# Tuning a minibinder against a PIN domain-containing protein

The surface this binder covers is largely helical. It offers aromatic and aliphatic side chains mixed with charged ones, and a few loop residues border it. It belongs to a PIN domain-containing protein, and the binder is a helical miniprotein of 94 residues.

Target sequence: MRPIYIDVCALSRPFDDQSFLRIRLETEALNLILLNVREGRYTLLISPVHLNEIEAISETYERVELLLILDKLGEPIKVDLTKTRERAEELVKLNFGVADAAHIAFAEQAGAQFITCDDILIKKCLKHQMKVWCGSPVTFCEKEDLK

Starting binder: NKEKEVEEIFNKYMEAYKNGDYQKKQKYAKELYDNPEYQKIMIKFLIEMFEKLFDDEKAKKLIKKAKEAIKNGEELEKEDFFKMILKLARKLFQ

The two are predicted to dock like this:
């Protein structure tokens, strides 16, 4: 079982303006990853940060669809919350945003590969010693040889 | 008539669902919700299809809420309406 953790910006890519080539490519990569979760190749992990961010989405249809996707395909994360909070605080001191730090801390505590569409976040993950693989949906599909 | 208009919009929603066009799915789902006449017709269709296709407790709760909205002449909550359309589309597409 290979755990993965997808942040909300990546999960929500299909709802973004598809007239941009990058957004279409990221959407296609995300859909391919989710197909492989449905087929049992990966375990998609969900944290409380997902629920907090999705509940803040103003578009009702998007919020409902994302919650249903996570309900069908996702597995609630089970990690030591004290260790996770301590790690998130360390990441904030390294200038990660609070939500980003929480996402990464959960992914690290679960040993999950971290997938995001945020280029700045990916660069930060590469700059610092992250305990898990970090990259975009497109890069993930390439390294996993998904078709 | 209004029933035919609802059917046409739902068919466009299903086409968008099939094509993975999330923006069009959102557009047509909102179109069905935002018009009170369309919403009422769509809710009745959703109840009928849910009773035929689903038997889990979450589906039964949604059916109960939808029937109560029709009985009381009230709108179904937007989240429940979209949840029903999405669950139905998923069931019909597989």
């Amino acid at each position: 079982m290979r755990p993965i953790y997808i942040d909300v910006c990546a999960l929500s890519r299909p709802f973004d303006d598809q007239s941009f080539l990058r957004i279409r490519l990221e959407t296609e990569a995300l859909n391919l990853i989710l197909l492989n979760v449905r087929e049992g190749r990966y375990t998609l992990l969900i944290s409380p940060v997902h629920l907090n961010e999705i509940e803040a989405i103003s578009e009702t249809y998007e919020r409902v669809e994302l919650l249903l996707i996570l309900d069908k395909l996702g597995e609630p994360i089970k990690v030591d919350l004290t260790k996770t909070r301590e790690r998130a605080e360390e990441l904030v001191k390294l200038n990660f945003g609070v939500a980003d730090a929480a996402h990464i801390a959960f992914a690290e505590q679960a040993g999950a590969q971290f997938i995001t569409c945020d280029d700045i976040l990916i660069k930060k993950c590469l700059k610092h010693q992250m305990k898990v693989w970090c990259g975009s949906p497109v890069t993930f599909c390439e390294k996993e040889d998904l078709k | 008539n209004k029933e035919k208009e609802v059917e046409e919009i739902f068919n466009k929603y299903m086409e968008a669902y099939k094509n993975g066009d999330y923006q069009k799915k959102q557009k047509y789902a909102k179109e069905l919700y935002d018009n009170p006449e369309y919403q009422k017709i769509m809710i009745k269709f959703l109840i009928e299809m849910f009773e035929k296709l689903f038997d889990d407790e979450k589906a039964k709760k949604l059916i109960k809420k939808a029937k109560e909205a029709i009985k009381n002449g009230e709108e179904l909550e937007k989240e429940d309406f979209f949840k029903m359309i999405l669950k139905l589309a998923r069931k019909l597409f597989q």

Every structure and outcome here comes from computation, with nothing measured.

At the start, the binder's helix 2 runs past the target's Pro14, Phe15, Glu59, Tyr61 and Glu65, while its helix 5 lies along target residues Thr60 to Leu68. Edits always refer to the binder. Each mutant is built on, and compared with, the best design so far, called the reference.

## Y13F/K25A

True or false: Y13F/K25A is predicted to outperform the reference. False, it underperforms.

The binder's Tyr13, in helix 1, hydrogen-bonds to the target's Tyr61. Phenylalanine keeps the ring contact but lacks the hydroxyl for that bond. In helix 2, Lys25 rests against the same tyrosine and forms a salt bridge with the target's Glu65, whereas alanine only grazes the ring. Either lost polar link could explain the decline.

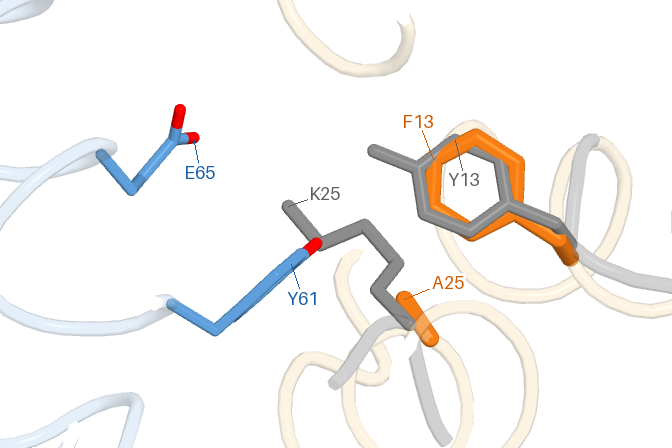
K25A and Y13F beside Tyr61 and Glu65, with old side chains in gray, new ones in orange and target residues in blue. These views use one predicted model apiece and draw its polar contacts as dashes; the text follows the consensus of the predictions, so the two can differ.

## F82E/R90Y

How does F82E/R90Y alter predicted recognition of the target? Recognition worsens sharply, and no reliable bound structure emerges.

Both edits lie in helix 5. The binder's Phe82 covers the target's Thr60, Tyr61 and Val64, while its Arg90 only brushes Leu68, Ile69 and Lys72. Burying a glutamate's charge against a largely nonpolar patch is the likelier problem, though R90Y may contribute.

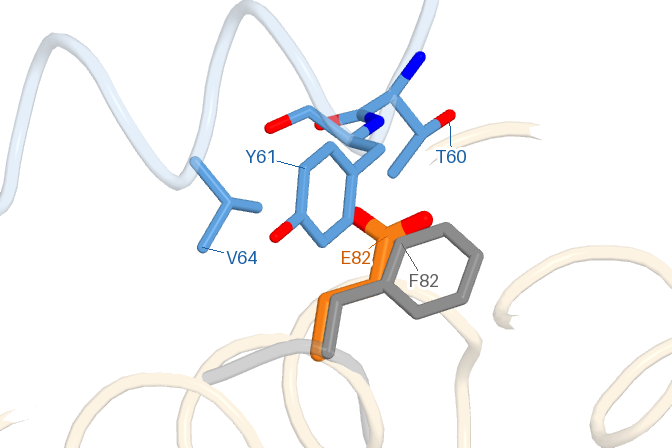
F82E laid onto the earlier design's pose, with the target's Thr60, Tyr61 and Val64.

## K78R/L86F

Is K78R/L86F expected to keep, gain or lose binding? It is likely to lose binding.

The binder also settles into a different pose. Its Arg78 retains lysine's contact with the target's Thr60 and adds a hydrogen bond. Further along helix 5, Leu86 had nestled among the target's Tyr61, Val64, Glu65 and Leu68, but Phe86 meets Leu51, Ile54, Glu55 and Leu67 instead. The ring may fit the original site poorly.

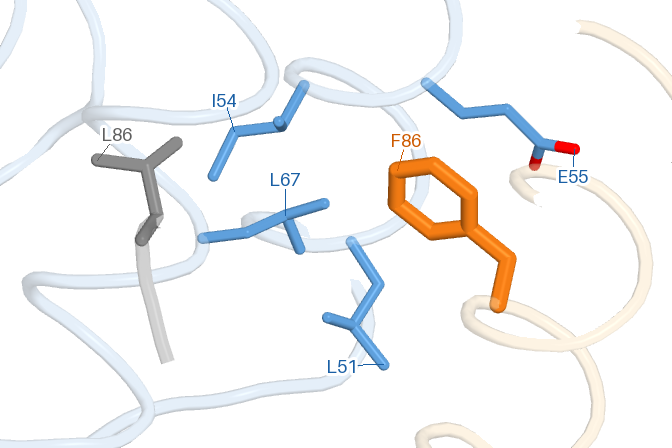
L86F with the old binder laid onto the new pose, near the target's Leu51, Ile54, Glu55 and Leu67.

## Y13W/K25A/E79Q/F82L

Could Y13W/K25A/E79Q/F82L give the binder a tighter hold? No, the predicted hold is far looser, with no dependable placement.

The binder's Tyr13, Lys25 and Phe82 all touch the target's Tyr61, so this mutant reshapes much of that ring's surroundings. It also removes the charges that pair binder Lys25 with target Glu65 and binder Glu79 with target Arg63. The damage cannot be assigned to any one edit.

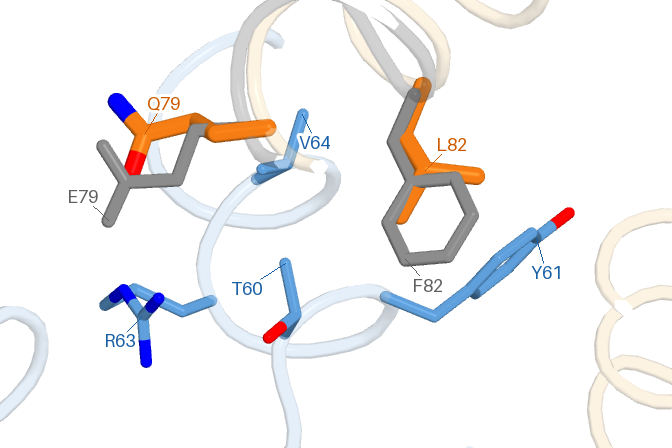
F82L and E79Q with the target's Thr60, Tyr61, Arg63 and Val64.

## K30P/E79S

Is K30P/E79S neutral for predicted binding? No, it is highly detrimental, and the binder's position becomes uncertain.

In the reference, the binder's Lys30 pairs with the target's Glu59. Its Glu79 pairs with Arg63 while leaning on Thr60 and Val64. Neither replacement can form a salt bridge, and proline, which lacks a backbone amide hydrogen, may also distort helix 2.

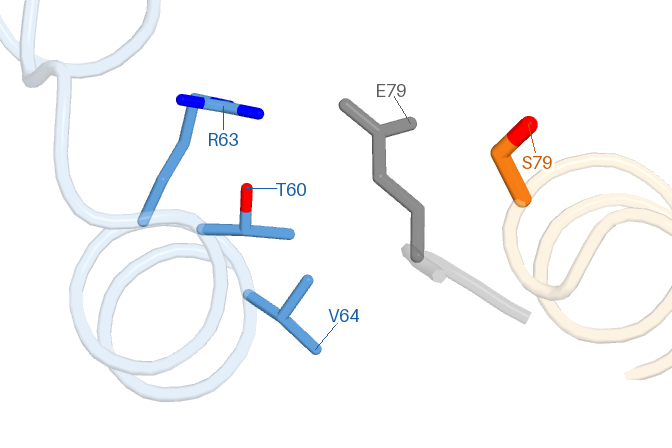
E79S laid onto the earlier design's pose, with the target's Thr60, Arg63 and Val64.

## F82Y

True or false: F82Y is predicted to favor binding. False, binding is about the same.

Tyrosine covers the target's Thr60, Tyr61 and Val64 just as phenylalanine does. The site appears to accommodate the extra hydroxyl without rewarding it, and the reference keeps Phe82.

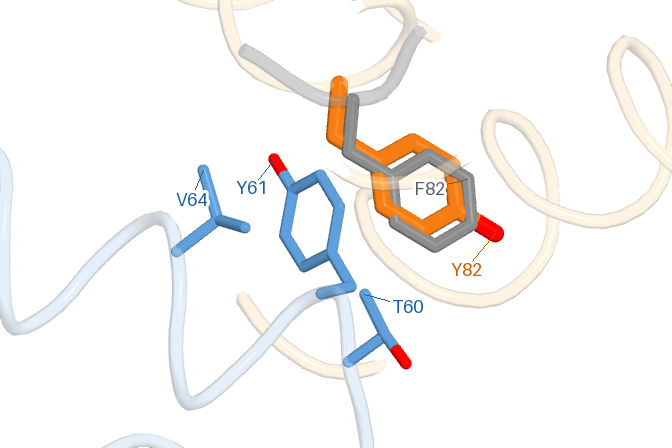
F82Y against the target's Thr60, Tyr61 and Val64.

## Q23M/L86Y

True or false: Q23M/L86Y should beat the reference in modelled binding. False, it falls short.

In helix 2, Met23 trades glutamine's hydrogen bond to the backbone of the target's Asp16 for contact with Phe15. The binder's Tyr86 still reaches the target's Glu65 and Leu68 but loses Tyr61 and Val64. A new hydrogen bond from binder Tyr22 to target Asn31 does not rescue the mutant. As with L86F, a ring at 86 seems awkward, although neither edit appears alone.

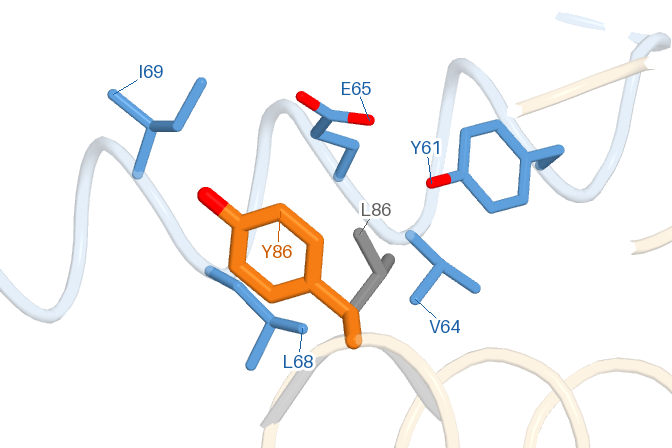
L86Y near the target's Tyr61, Val64, Glu65, Leu68 and Ile69.

## E79R/F82M

What does E79R/F82M do to predicted recognition? Recognition deteriorates badly, leaving no credible complex.

Arginine at binder position 79 puts a positive charge where glutamate paired with the target's Arg63, which probably turns attraction into repulsion. Met82 remains hydrophobic but offers the target's Thr60, Tyr61 and Val64 a flexible chain in place of a flat ring. Both may matter.

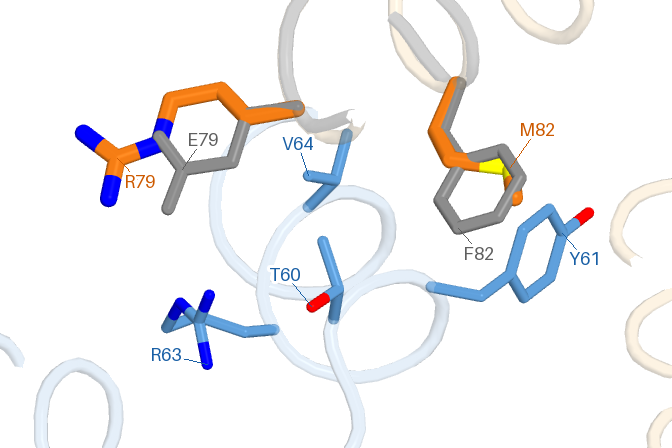
E79R and F82M laid onto the earlier design's pose, with the target's Thr60, Tyr61, Arg63 and Val64.

## K30A/K78Y

Should we expect K30A/K78Y to keep, gain or lose binding? It is likely to lose a great deal, and no trustworthy pose is found.

Alanine removes the charge that links the binder's Lys30 to the target's Glu59, and Tyr78 puts a bulky ring where lysine lay against the target's Thr60. Both mutants lacking Lys30 fare very poorly, which suggests that its salt bridge matters, but each carries another edit.

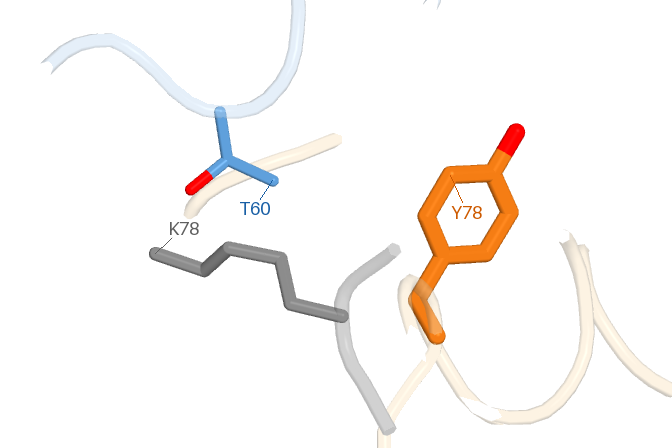
K78Y laid onto the earlier design's pose, beside the target's Thr60.

## L86I

Could L86I tighten the binder's grip? Yes, the predicted grip is tighter.

Isoleucine has leucine's size but branches closer to the backbone. It keeps the target's Tyr61, Glu65 and Leu68 and gives up Val64, while the binder's Arg90 now settles against Leu68. The contacts change little, so a subtly better fit is only an inference. This mutant becomes the reference.

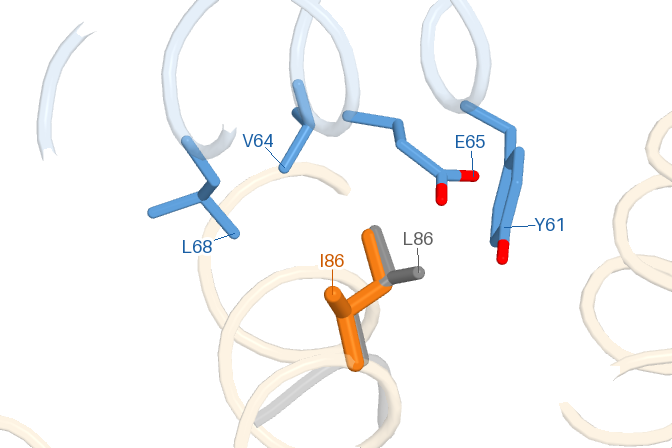
L86I among the target's Tyr61, Val64, Glu65 and Leu68.

## Y22W/K87L

Is Y22W/K87L a neutral change in the predictions? No, it is beneficial.

The binder's Tyr22 touches the target's Pro14, Phe15 and Glu65. Tryptophan leaves Glu65, keeps the other two, extends to Leu34 and Ile69, and hydrogen-bonds to Asn31. A broad ring with a hydrogen-bond donor seems well suited to this greasy patch with a polar edge.

In helix 5, Leu87 makes real contact with the target's Leu68, which lysine only skimmed. Nearby, binder Ile86 picks up target Val64 as Phe82 lets it go. Either edit could drive the gain, and both carry forward.

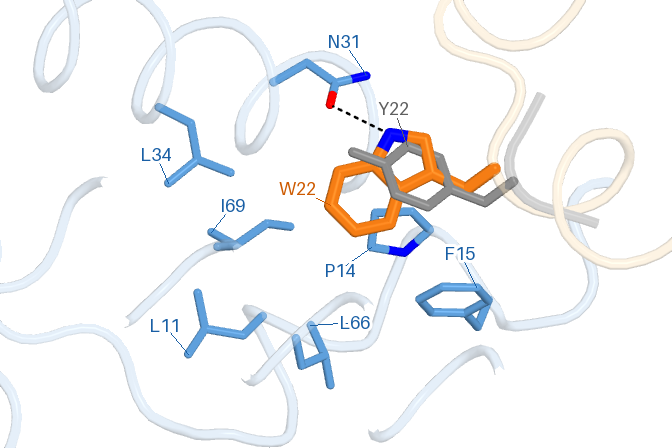
Y22W with the target's Leu11, Pro14, Phe15, Asn31, Leu34, Leu66 and Ile69.

## Q23V/Q26M/K58R/Q94D

True or false: Q23V/Q26M/K58R/Q94D would favor computed binding. True.

The binder's Val23 gives up hydrogen bonds to the backbone of the target's Phe15 and Asp16 but stays against the Phe15 ring. Met26 likewise drops a hydrogen bond to the target's Glu59, while touching Phe15, Glu59 and Tyr61. Nonpolar side chains plausibly suit these aromatic neighbors.

Arg58 in helix 4 and Asp94 at the binder's tail form salt bridges with the target's Asp71 and Arg38, respectively, where the reference has no steady contact. No edit can be credited separately, and all four join the reference.

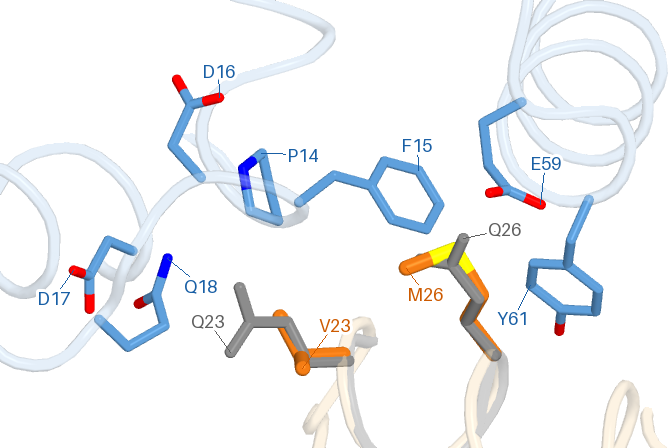
Q23V and Q26M near the target's Pro14, Phe15, Asp16, Asp17, Gln18, Glu59 and Tyr61.

## V23K/M26A/F82I/I86T

True or false: V23K/M26A/F82I/I86T would outdo the reference in predicted binding. False, it does far worse.

The binder's Lys23 and Ala26 both lose the target's Phe15. Ile82 still reaches Thr60 and Tyr61 on the target and adds Val64, but Thr86 abandons Tyr61 and Val64, keeping Leu68 and hydrogen-bonding to Glu65. The binder's Tyr13 also parts from Tyr61, and its Trp22 loses the bond to Asn31. Thinner hydrophobic coverage seems to loosen the wider interface.

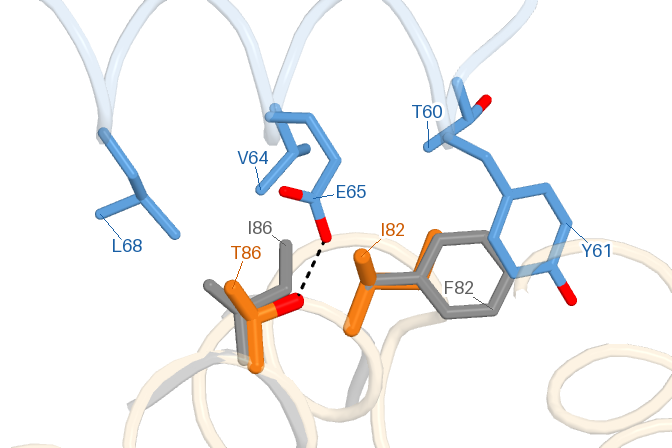
I86T and F82I with the target's Thr60, Tyr61, Val64, Glu65 and Leu68.

## F82Y/K83R

How does F82Y/K83R affect modelled recognition? Recognition is essentially unchanged.

The binder's Tyr82 keeps the target's Thr60 and Tyr61 and adds Val64, while its Arg83 lies against Leu68 as lysine does. Each swap preserves the character of the side chain, which may explain the tie. Neither is retained.

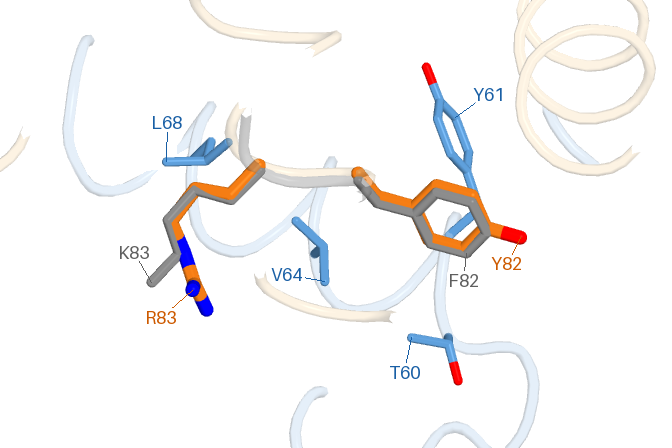
F82Y and K83R beside the target's Thr60, Tyr61, Val64 and Leu68.

## K25R/M26S/K83P/I86Y

Is K25R/M26S/K83P/I86Y expected to keep, gain or lose binding? A heavy loss is likely, with no convincing docked arrangement.

Arg25 preserves the charge facing the target's Glu65, but Ser26 is much shorter than the methionine that spans the target's Phe15 and Tyr61. Pro83 threatens to kink helix 5, and Tyr86 again puts a ring where an aliphatic side chain fits. Several causes are plausible.

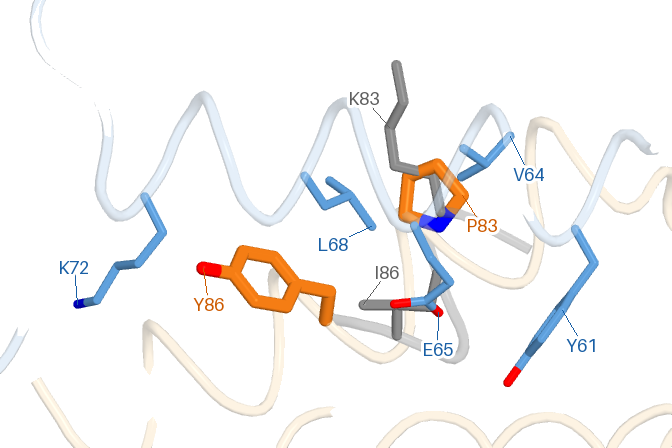
I86Y and K83P with the target's Tyr61, Val64, Glu65, Leu68 and Lys72.

## F82Y on the current reference

Could F82Y alone give this reference a firmer hold? No, the predicted hold stays similar.

Either ring rests on the target's Thr60 and Tyr61. Phenylalanine and tyrosine again look interchangeable, and Phe82 stays.

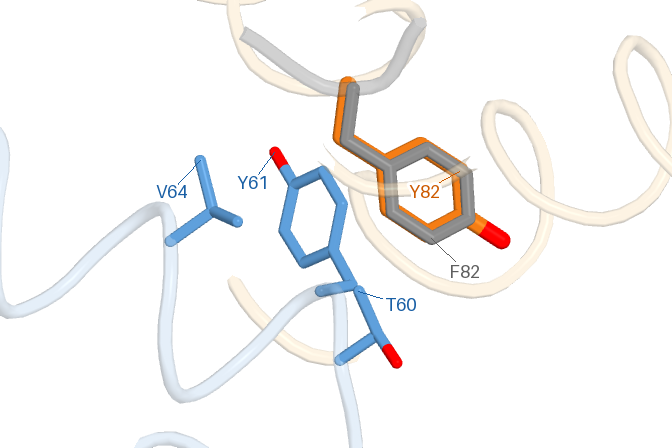
F82Y near the target's Thr60, Tyr61 and Val64.

## Y17K/G20N

Is Y17K/G20N neutral as far as computed binding goes? No, it helps.

In the loop before helix 2, the binder's Asn20 lies against the target's Asn31, which glycine scarcely reaches. Position 17, in helix 1, has no steady target contact as either tyrosine or lysine. The added contact may help, but an indirect effect of Lys17 is also possible. Both edits enter the reference.

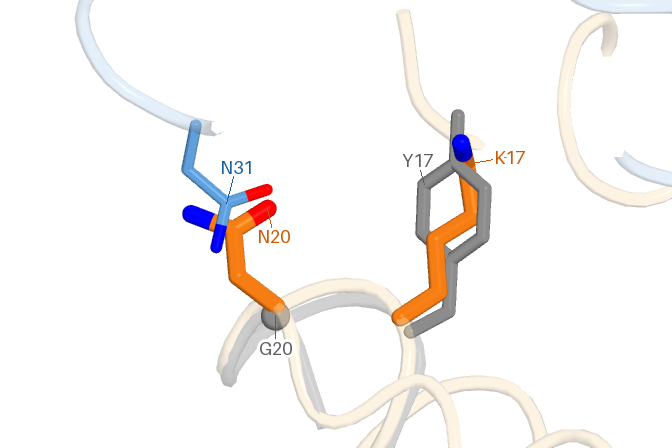
G20N and Y17K, with the target's Asn31.

## K83N/I86K

True or false: K83N/I86K is predicted to favor binding. False, it strongly disfavors it, and the binder cannot be placed reliably.

Asparagine shortens the binder side chain that lies along the target's Leu68. Lys86 brings a charge among the target's Tyr61, Val64 and Leu68, and the cost of burying it probably outweighs any attraction to Glu65. The two effects cannot be separated.

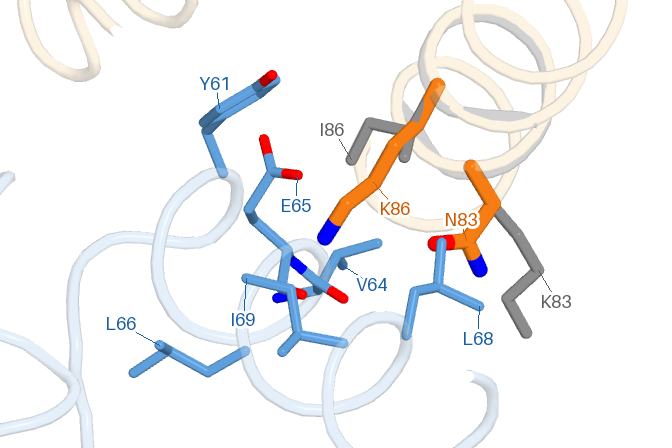
I86K and K83N laid onto the earlier design's pose, with the target's Tyr61, Val64, Glu65, Leu66, Leu68 and Ile69.

## The best design and what the target wants

The best design carries Y17K/G20N/Y22W/Q23V/Q26M/K58R/L86I/K87L/Q94D. Its interface is confidently modelled, and its predicted binding is far better than that of the starting binder.

Final binder: NKEKEVEEIFNKYMEAKKNNDWVKKMKYAKELYDNPEYQKIMIKFLIEMFEKLFDDERAKKLIKKAKEAIKNGEELEKEDFFKMIILLARKLFD

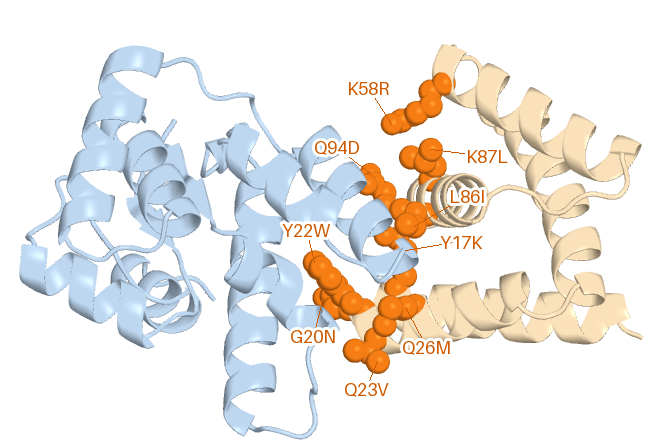
The final complex, with the target in pale blue, the binder in pale orange and side chains that differ from the start as orange spheres.

The predictions favor close nonpolar coverage of two target regions. Around the target's Pro14, Phe15 and Leu34, the best design uses Trp22, Val23 and Met26, with Trp22 and Asn20 also meeting Asn31. Along the target's Thr60 to Leu68, it uses an aromatic ring at 82, where tyrosine serves about as well as phenylalanine, and aliphatic side chains at 86 and 87. Isoleucine at 86 is the only gain traced to a single edit.

The predictions also favor keeping the polar links around these regions: binder Tyr13 to target Tyr61, Lys25 to Glu65, Lys30 to Glu59 and Glu79 to Arg63. Binder Arg58 pairs with target Asp71 as well, whereas the Asp94 salt bridge does not persist in the final model.

They disfavor mutants with rings or polar side chains at binder position 86, nonaromatic residues at 82, small residues at 26, prolines within the contacting helices, or a lost charge at 25, 30 or 79. Each of these warnings comes from combined edits, so it is best read as a trend.